Side-chain edits in a minibinder designed against ribonuclease VapC3

A helical phenylalanine, set among other nonpolar side chains and bordered by glutamates, marks the site considered here on ribonuclease VapC3 from Pyrobaculum aerophilum. A 74-residue minibinder faces this surface with two helices. Every structure and outcome described is computed, and none rests on a binding measurement.

Target sequence: MKLVVDASAIAALYVPEERSEQAERAVSQAQELHTLDLAAYEVANDLWKHARRGLLREDEASNMLEELWEFFKALKVHSYAEVLKDAFALALKHGVTVYDAAYVALAEKIGGKLLTLDRQLAEKFPALVTP

Starting binder: SRRERRRYALRMRQRLARIIVQLYLQQLARMERDGTLTPETLEEIVESIFRTLERQARAAIRVEREEAEEDEEE

Computed backbone of the complex, before any changes:
Amino acid sequence: MKLVVDASAIAALYVPEERSEQAERAVSQAQELHTLDLAAYEVANDLWKHARRGLLREDEASNMLEELWEFFKALKVHSYAEVLKDAFALALKHGVTVYDAAYVALAEKIGGKLLTLDRQLAEKFPALVTP
Amino acid sequence: SRRERRRYALRMRQRLARIIVQLYLQQLARMERDGTLTPETLEEIVESIFRTLERQARAAIRVEREEAEEDEEE
């Protein structure tokens, strides 16, 4: 199965949360892992938030960014240019943000499924989102 | 506490390291199955795995050192 992971799914792999084991299982069962270049900025911003909240020192957050760089090398990372027009149309049609719609558009484009921890997004696209 | 914060950060990094290695191993298995694994690609993936493990080892050693220093303080 081709699996698209959004930023929430990526964070669920390493942030201590109940659903991180479920996301890890889905990732381990996927034959191809895909994401958008957008995800890199979203997870980097999450690291920045952790540092501002005092959960990570700045040097720890910087080190984790380097580790996330290695993580992204292990995925197929798609350019915004591949999906932006379709994402914009989906966002308008379904009343979701363009950010969320981009991952849905990628899943449709590659004939795969989306792994997301966003329940509202999952409910809007149940045929495309894996549980 | 500072100790709880350091252990939280280390746990995040440990989990990320585990996933990275898992993904690279999955990638190697796929490339071997597909007949697309080259010596050059194998070397790159092995390098990435070693780098990931080295970073994790250094992080763990630093936490041990910092906790030992704090235990010696009163």

Binder helix 1 runs across that phenylalanine, target F71, while helix 2 meets mostly charged residues. All edits are to the binder, and each mutant is made from the best design so far.

Mutant 1 combines R11->F, R13->Y, L16->F and Y24->H in helix 1. Originally, binder R11 touches target P16, R13 forms a salt bridge with target E67, L16 rests against target Y14, E67, L68 and F71, and Y24 hydrogen-bonds to target E70. This variant is predicted to keep its affinity. The larger F16 also reaches target L13 and M64, whereas Y13 loses the salt bridge and H24 bonds to E70 only through the target backbone. Gains and losses may cancel, and the starting design stays.

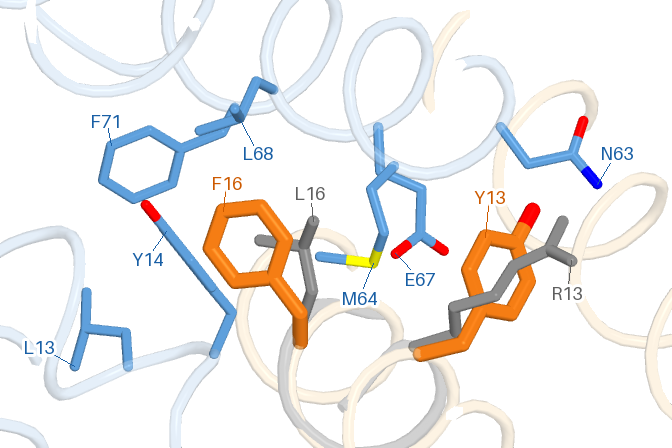
Binder edits L16->F and R13->Y, with old side chains in gray, new ones in orange, and target residues including L13, M64, E67 and F71 in blue. Throughout, dashed lines are the polar contacts of just the one model drawn; only those that persist from model to model count as bonds in the text.

Mutant 2 carries Q22->L, replacing a helix 1 glutamine that grazes target S28. In the prediction, the binder bearing it performs like the best design so far. Leucine makes fuller contact with S28, but a small polar serine probably offers little nonpolar surface to bury. The edit is not kept.

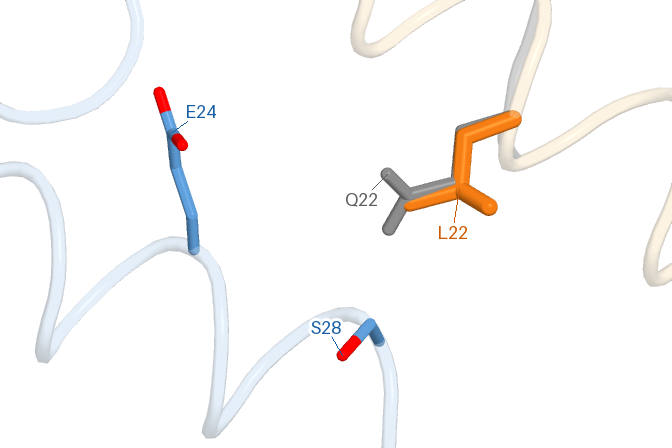
Binder edit Q22->L with target E24 and S28.

Mutant 3 carries Y24->F. The binder tyrosine hydrogen-bonds to the side chain and backbone of target E70 and leans on target A74. The change increases the binder's predicted affinity. Without its hydroxyl, the ring gives up those bonds and lies against target K73 and A74. One interpretation is that the bonds did not repay the cost of stripping water from the polar groups. Binder R15 and R18 also gain salt bridges to target E24, although these appear in both earlier mutants without a net benefit. Y24->F is carried forward.

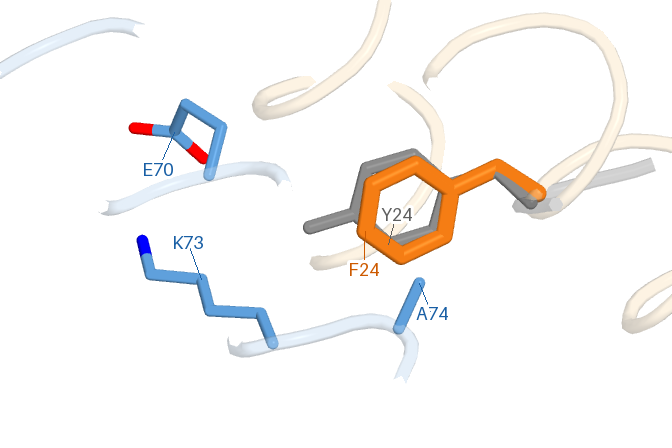
Binder edit Y24->F with target E70, K73 and A74.

Mutant 4 carries R55->E in helix 2, where the arginine lies along target E66 and E67 and pairs with the charge of E66. The variant is computed to retain about the same affinity. The glutamate still touches E67, but now sits near like charges. Screening by water may soften the reversal; the contacts alone do not explain the tolerance. Arginine is retained.

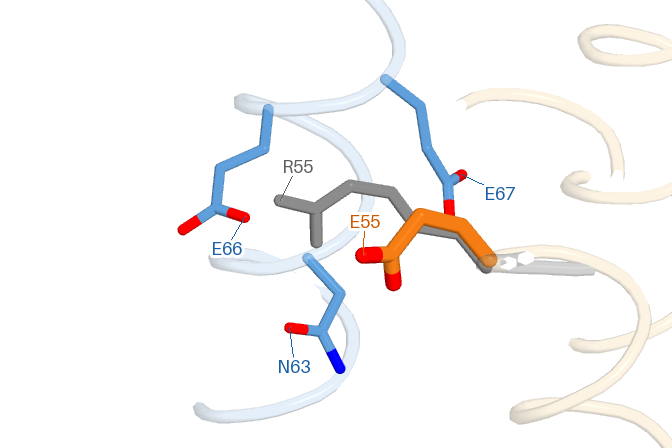
Binder edit R55->E with target N63, E66 and E67.

Mutant 5 combines R13->H, R15->Y, R30->M and R51->K. Binder R13 pairs with target E67, while R15 pairs with target E24, hydrogen-bonds to target S20 and touches target Y14 and P16. Binder R30 skims target Q31, and R51 lies near target K73. The binder bearing these edits is predicted to underperform the best design so far. H13 and Y15 make hydrogen bonds in place of the salt bridges, while M30 and K51 change little. Removing positive charge beside the target glutamates may be responsible, but no edit is isolated. All are dropped.

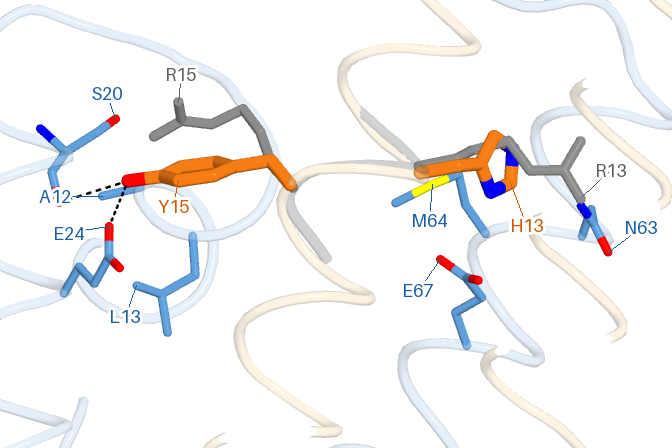
Binder edits R15->Y and R13->H with target residues including L13, S20, E24 and E67.

Mutant 6 carries R30->Y, at the helix 1 position that only brushes target Q31. The change leaves predicted affinity essentially unaltered. The ring settles on target A30 and Q31, but binder Q22 and Q26 lose their hydrogen bonds to target S28, possibly an even exchange. The edit is set aside.

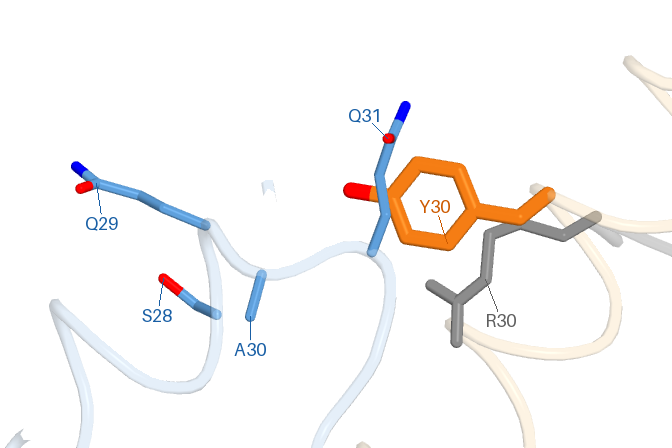
Binder edit R30->Y with target S28, Q29, A30 and Q31.

Mutant 7 carries I20->Y, replacing a helix 1 isoleucine that sits on target F71. The variant suffers a large loss of predicted affinity. Tyrosine contacts target E70, F71 and A74 and bonds to the E70 backbone, yet distant binder R5 loses its hydrogen bond to target L55 and its salt bridge to target E60. The ring may be too bulky for the helix to seat well along its length. Isoleucine stays.

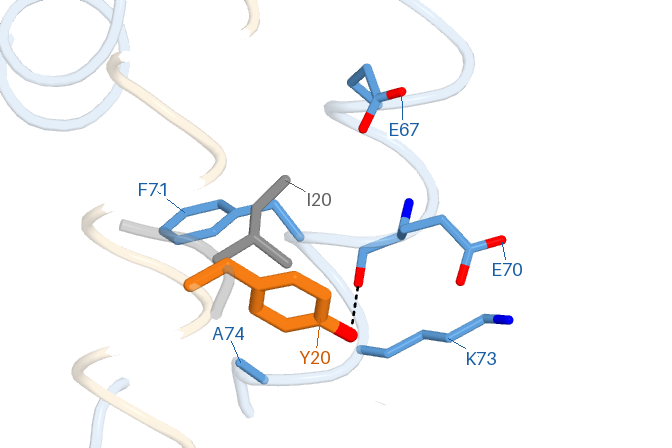
Binder edit I20->Y with target E67, E70, F71, K73 and A74.

Mutant 8 carries S48->G in helix 2, where the serine hydrogen-bonds to target E70. As modelled, the binder bearing it matches the best design so far. Glycine cannot make that bond and hardly reaches E70, suggesting that the bond is worth little in competition with water. The edit is not adopted from this mutant.

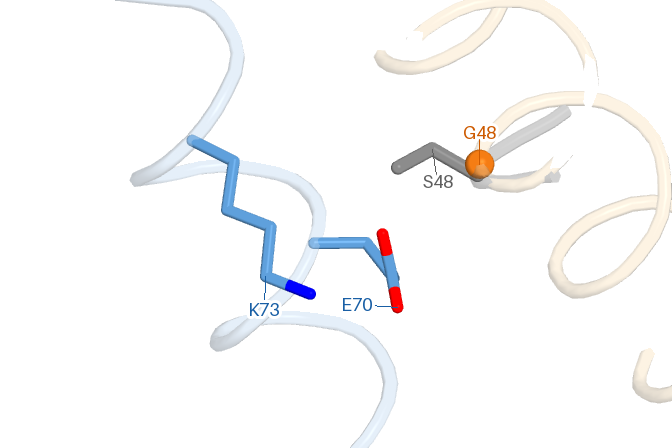
Binder edit S48->G with target E70 and K73.

Mutant 9 carries R18->H, replacing a helix 1 arginine that forms a salt bridge with target E24. The change has no clear effect on computed affinity. Histidine finds no lasting partner, and binder R15 also loses its bridge to E24, so these charge pairs appear dispensable. The design is unchanged.

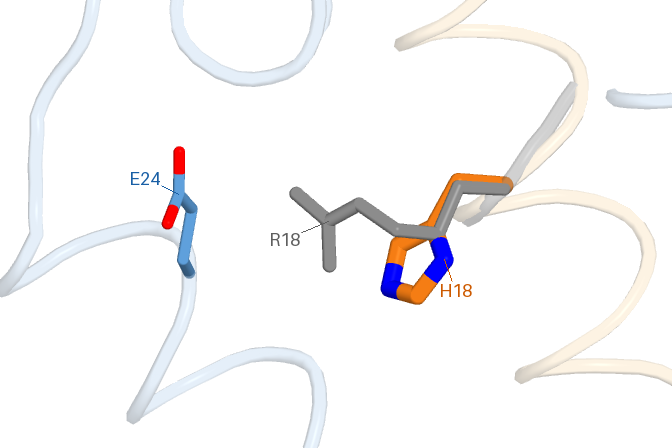
Binder edit R18->H with target E24.

Mutant 10 combines L16->M, Q22->Y, R30->Y and R55->K. Binder L16 contacts target E67, L68 and F71, Q22 bonds to target S28, R30 grazes target Q31, and R55 pairs with target E66. The variant is predicted to lose a great deal of affinity. M16 additionally reaches target L13, Y14 and M64, the tyrosines lie on S28 and Q31, and K55 largely withdraws. Since R30->Y alone is neutral and position 55 tolerates glutamate, flexible M16 or bulky Y22 is the likelier cause, though neither is isolated. The set is discarded.

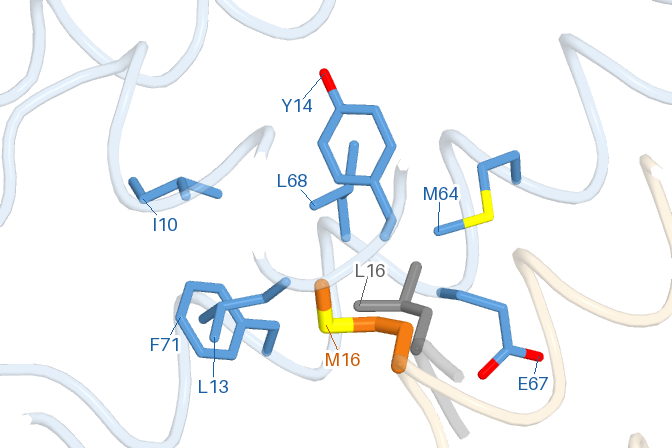
Binder edit L16->M with target residues including L13, Y14, M64, L68 and F71.

Mutant 11 combines R13->M, I20->T, L23->A and Q27->R along helix 1. Binder R13 touches target N63 and M64 and pairs with target E67. I20 rests on target F71, L23 on target V27, L33, F71 and A74, and Q27 bonds to the backbone of target A74. The binder bearing these edits is predicted to slightly outperform the best design so far. M13 lies against N63, M64 and E67, T20 hydrogen-bonds to E67 while still touching F71, A23 gives up most of leucine's contact, and R27 bonds to the backbone of target K73. Threonine, branched like isoleucine, may supply the polar partner that E67 loses at position 13, but the credit cannot be divided. All four edits are carried forward.

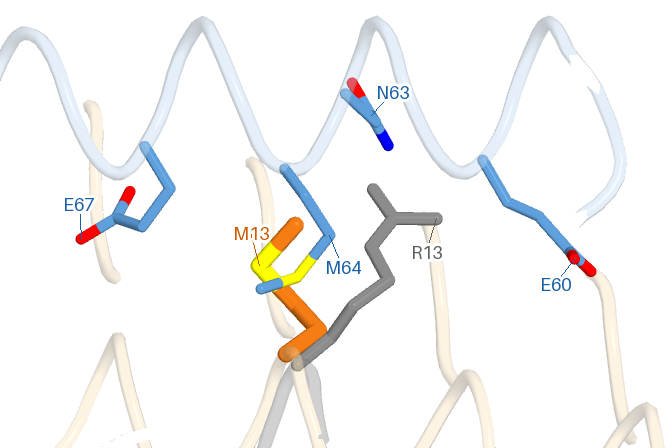
Binder edit R13->M with target E60, N63, M64 and E67.

Mutant 12 combines M13->F, I19->V, R30->Y and R62->Q. Binder M13 touches target N63, M64 and E67, I19 touches target L13, V27 and F71, and R30 now meets target E32. In helix 2, R62 pairs with target D59 near target R57. Together the changes decrease predicted affinity. F13 keeps the same neighbors, V19 exchanges target V27 for E24, Y30 bonds to E32, and Q62 loses steady contact. The missing salt bridge or the rigid ring at position 13 could account for the decline. The combination is dropped.

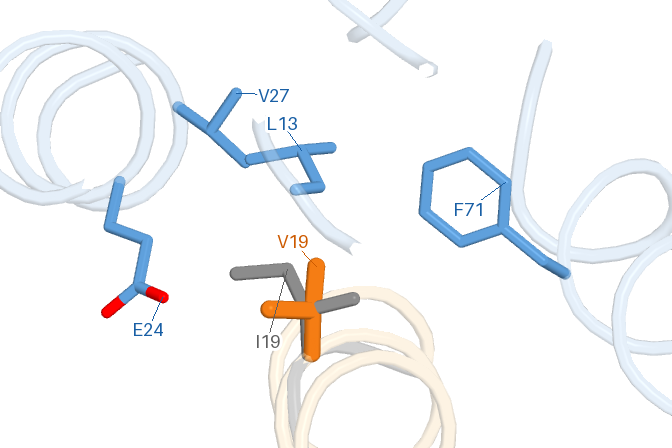
Binder edit I19->V with target L13, E24, V27 and F71.

Mutant 13 carries I19->V alone, shortening the isoleucine that meets target L13, V27 and F71. The variant is expected to keep its affinity. Valine still reaches L13 and F71, which seems sufficient. The preceding loss therefore probably involves the accompanying edits. The best design so far stays as it is.

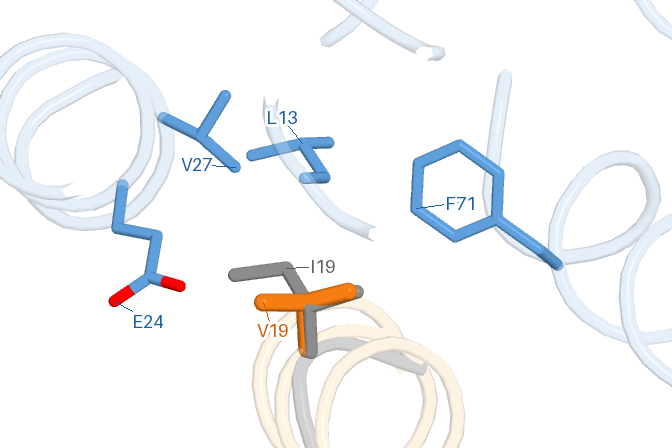
Binder edit I19->V beside target L13, E24, V27 and F71.

Mutant 14 carries L16->R, where the leucine is nestled among target M64, E67, L68 and F71. The binder bearing it falls far below the best design so far in the prediction. Arginine touches target Y14 and pairs with E67, but leaves the other neighbors; the binder shifts, and its R5 parts from target L55. A charged group is probably too costly to bury in this nonpolar patch. Leucine is retained.

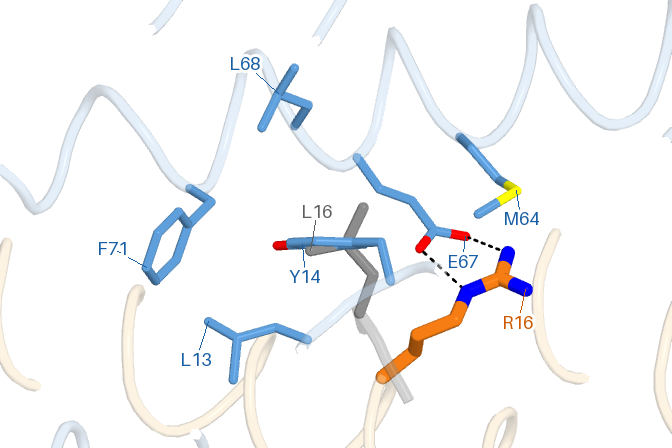
Binder edit L16->R with target L13, Y14, M64, E67, L68 and F71.

Mutant 15 combines I19->V, R30->A, S48->G and Q56->L. Binder I19 contacts target L13, V27 and F71, R30 touches target E32, S48 bonds to target E70, and Q56 in helix 2 has no stable target partner. The changes slightly increase predicted affinity. V19 holds on to L13 and F71, binder A30 and G48 scarcely reach the target, and L56 remains out of contact. These contacts do not explain the gain; an effect within the binder, such as the helix preference of alanine and leucine, is conceivable. All four edits are carried forward.

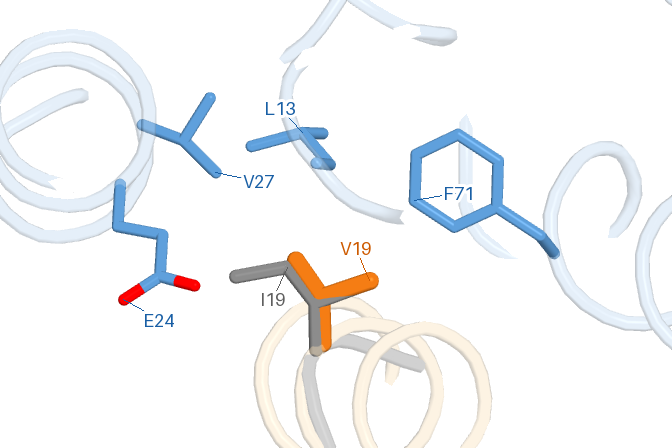
Binder edit I19->V among target L13, E24, V27 and F71.

Mutant 16 carries T52->H in helix 2, where the threonine both touches and hydrogen-bonds to target E67. The variant loses predicted affinity by a wide margin. Histidine makes the same kinds of contact, but binder T20 loses its bond to E67 and binder L16 parts from target Y14. The larger ring may disturb the arrangement around E67. The edit is rejected.

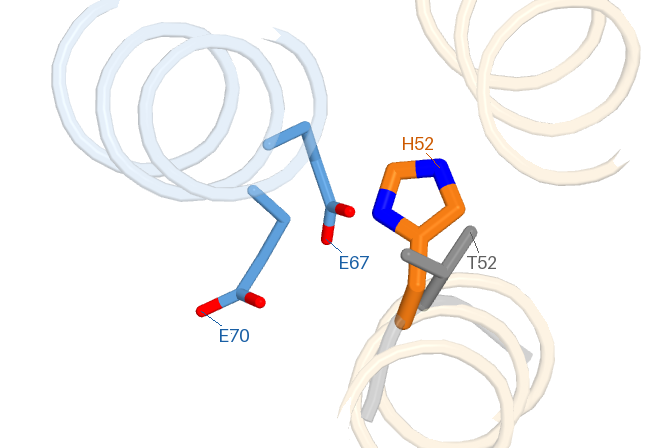
Binder edit T52->H with target E67 and E70.

The best design overall is mutant 15, which carries R13->M, I19->V, I20->T, L23->A, Y24->F, Q27->R, R30->A, S48->G and Q56->L. It is predicted to be far better than the starting binder, and its interface is modelled with confidence.

Final binder: SRRERRRYALRMMQRLARVTVQAFLQRLAAMERDGTLTPETLEEIVEGIFRTLERLARAAIRVEREEAEEDEEE

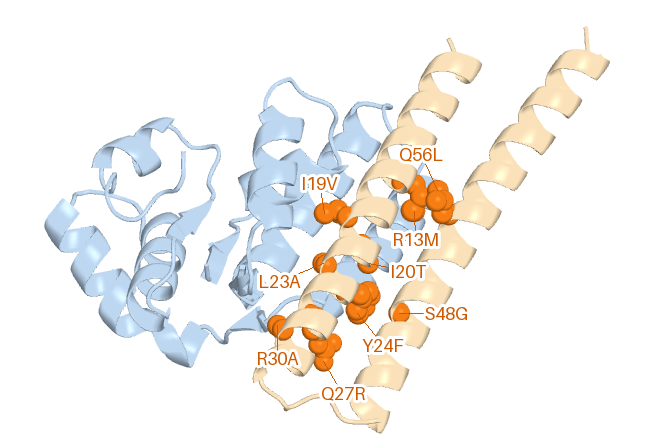
The final complex, with the target in pale blue, the binder in pale orange, and side chains that differ from the start as orange spheres.

Against this target, the predictions favor a largely nonpolar face on binder helix 1. Leucine at 16 fits among target M64, L68 and F71, valine or isoleucine at 19 meets target L13 and F71, and phenylalanine at 24, the only edit to help on its own, covers target K73 and A74. Methionine at 13, alanine at 23 and arginine at 27 are supported only as a group with threonine at 20. That compact threonine and binder T52 both hydrogen-bond to target E67. Binder R5 and M12 also contact the target but are untested, while positions 18, 22, 30, 48 and 55 each tolerate a single substitution. The predictions disfavor arginine at 16, bulky rings at 20 or 52 and, less certainly, replacing several interface arginines at once.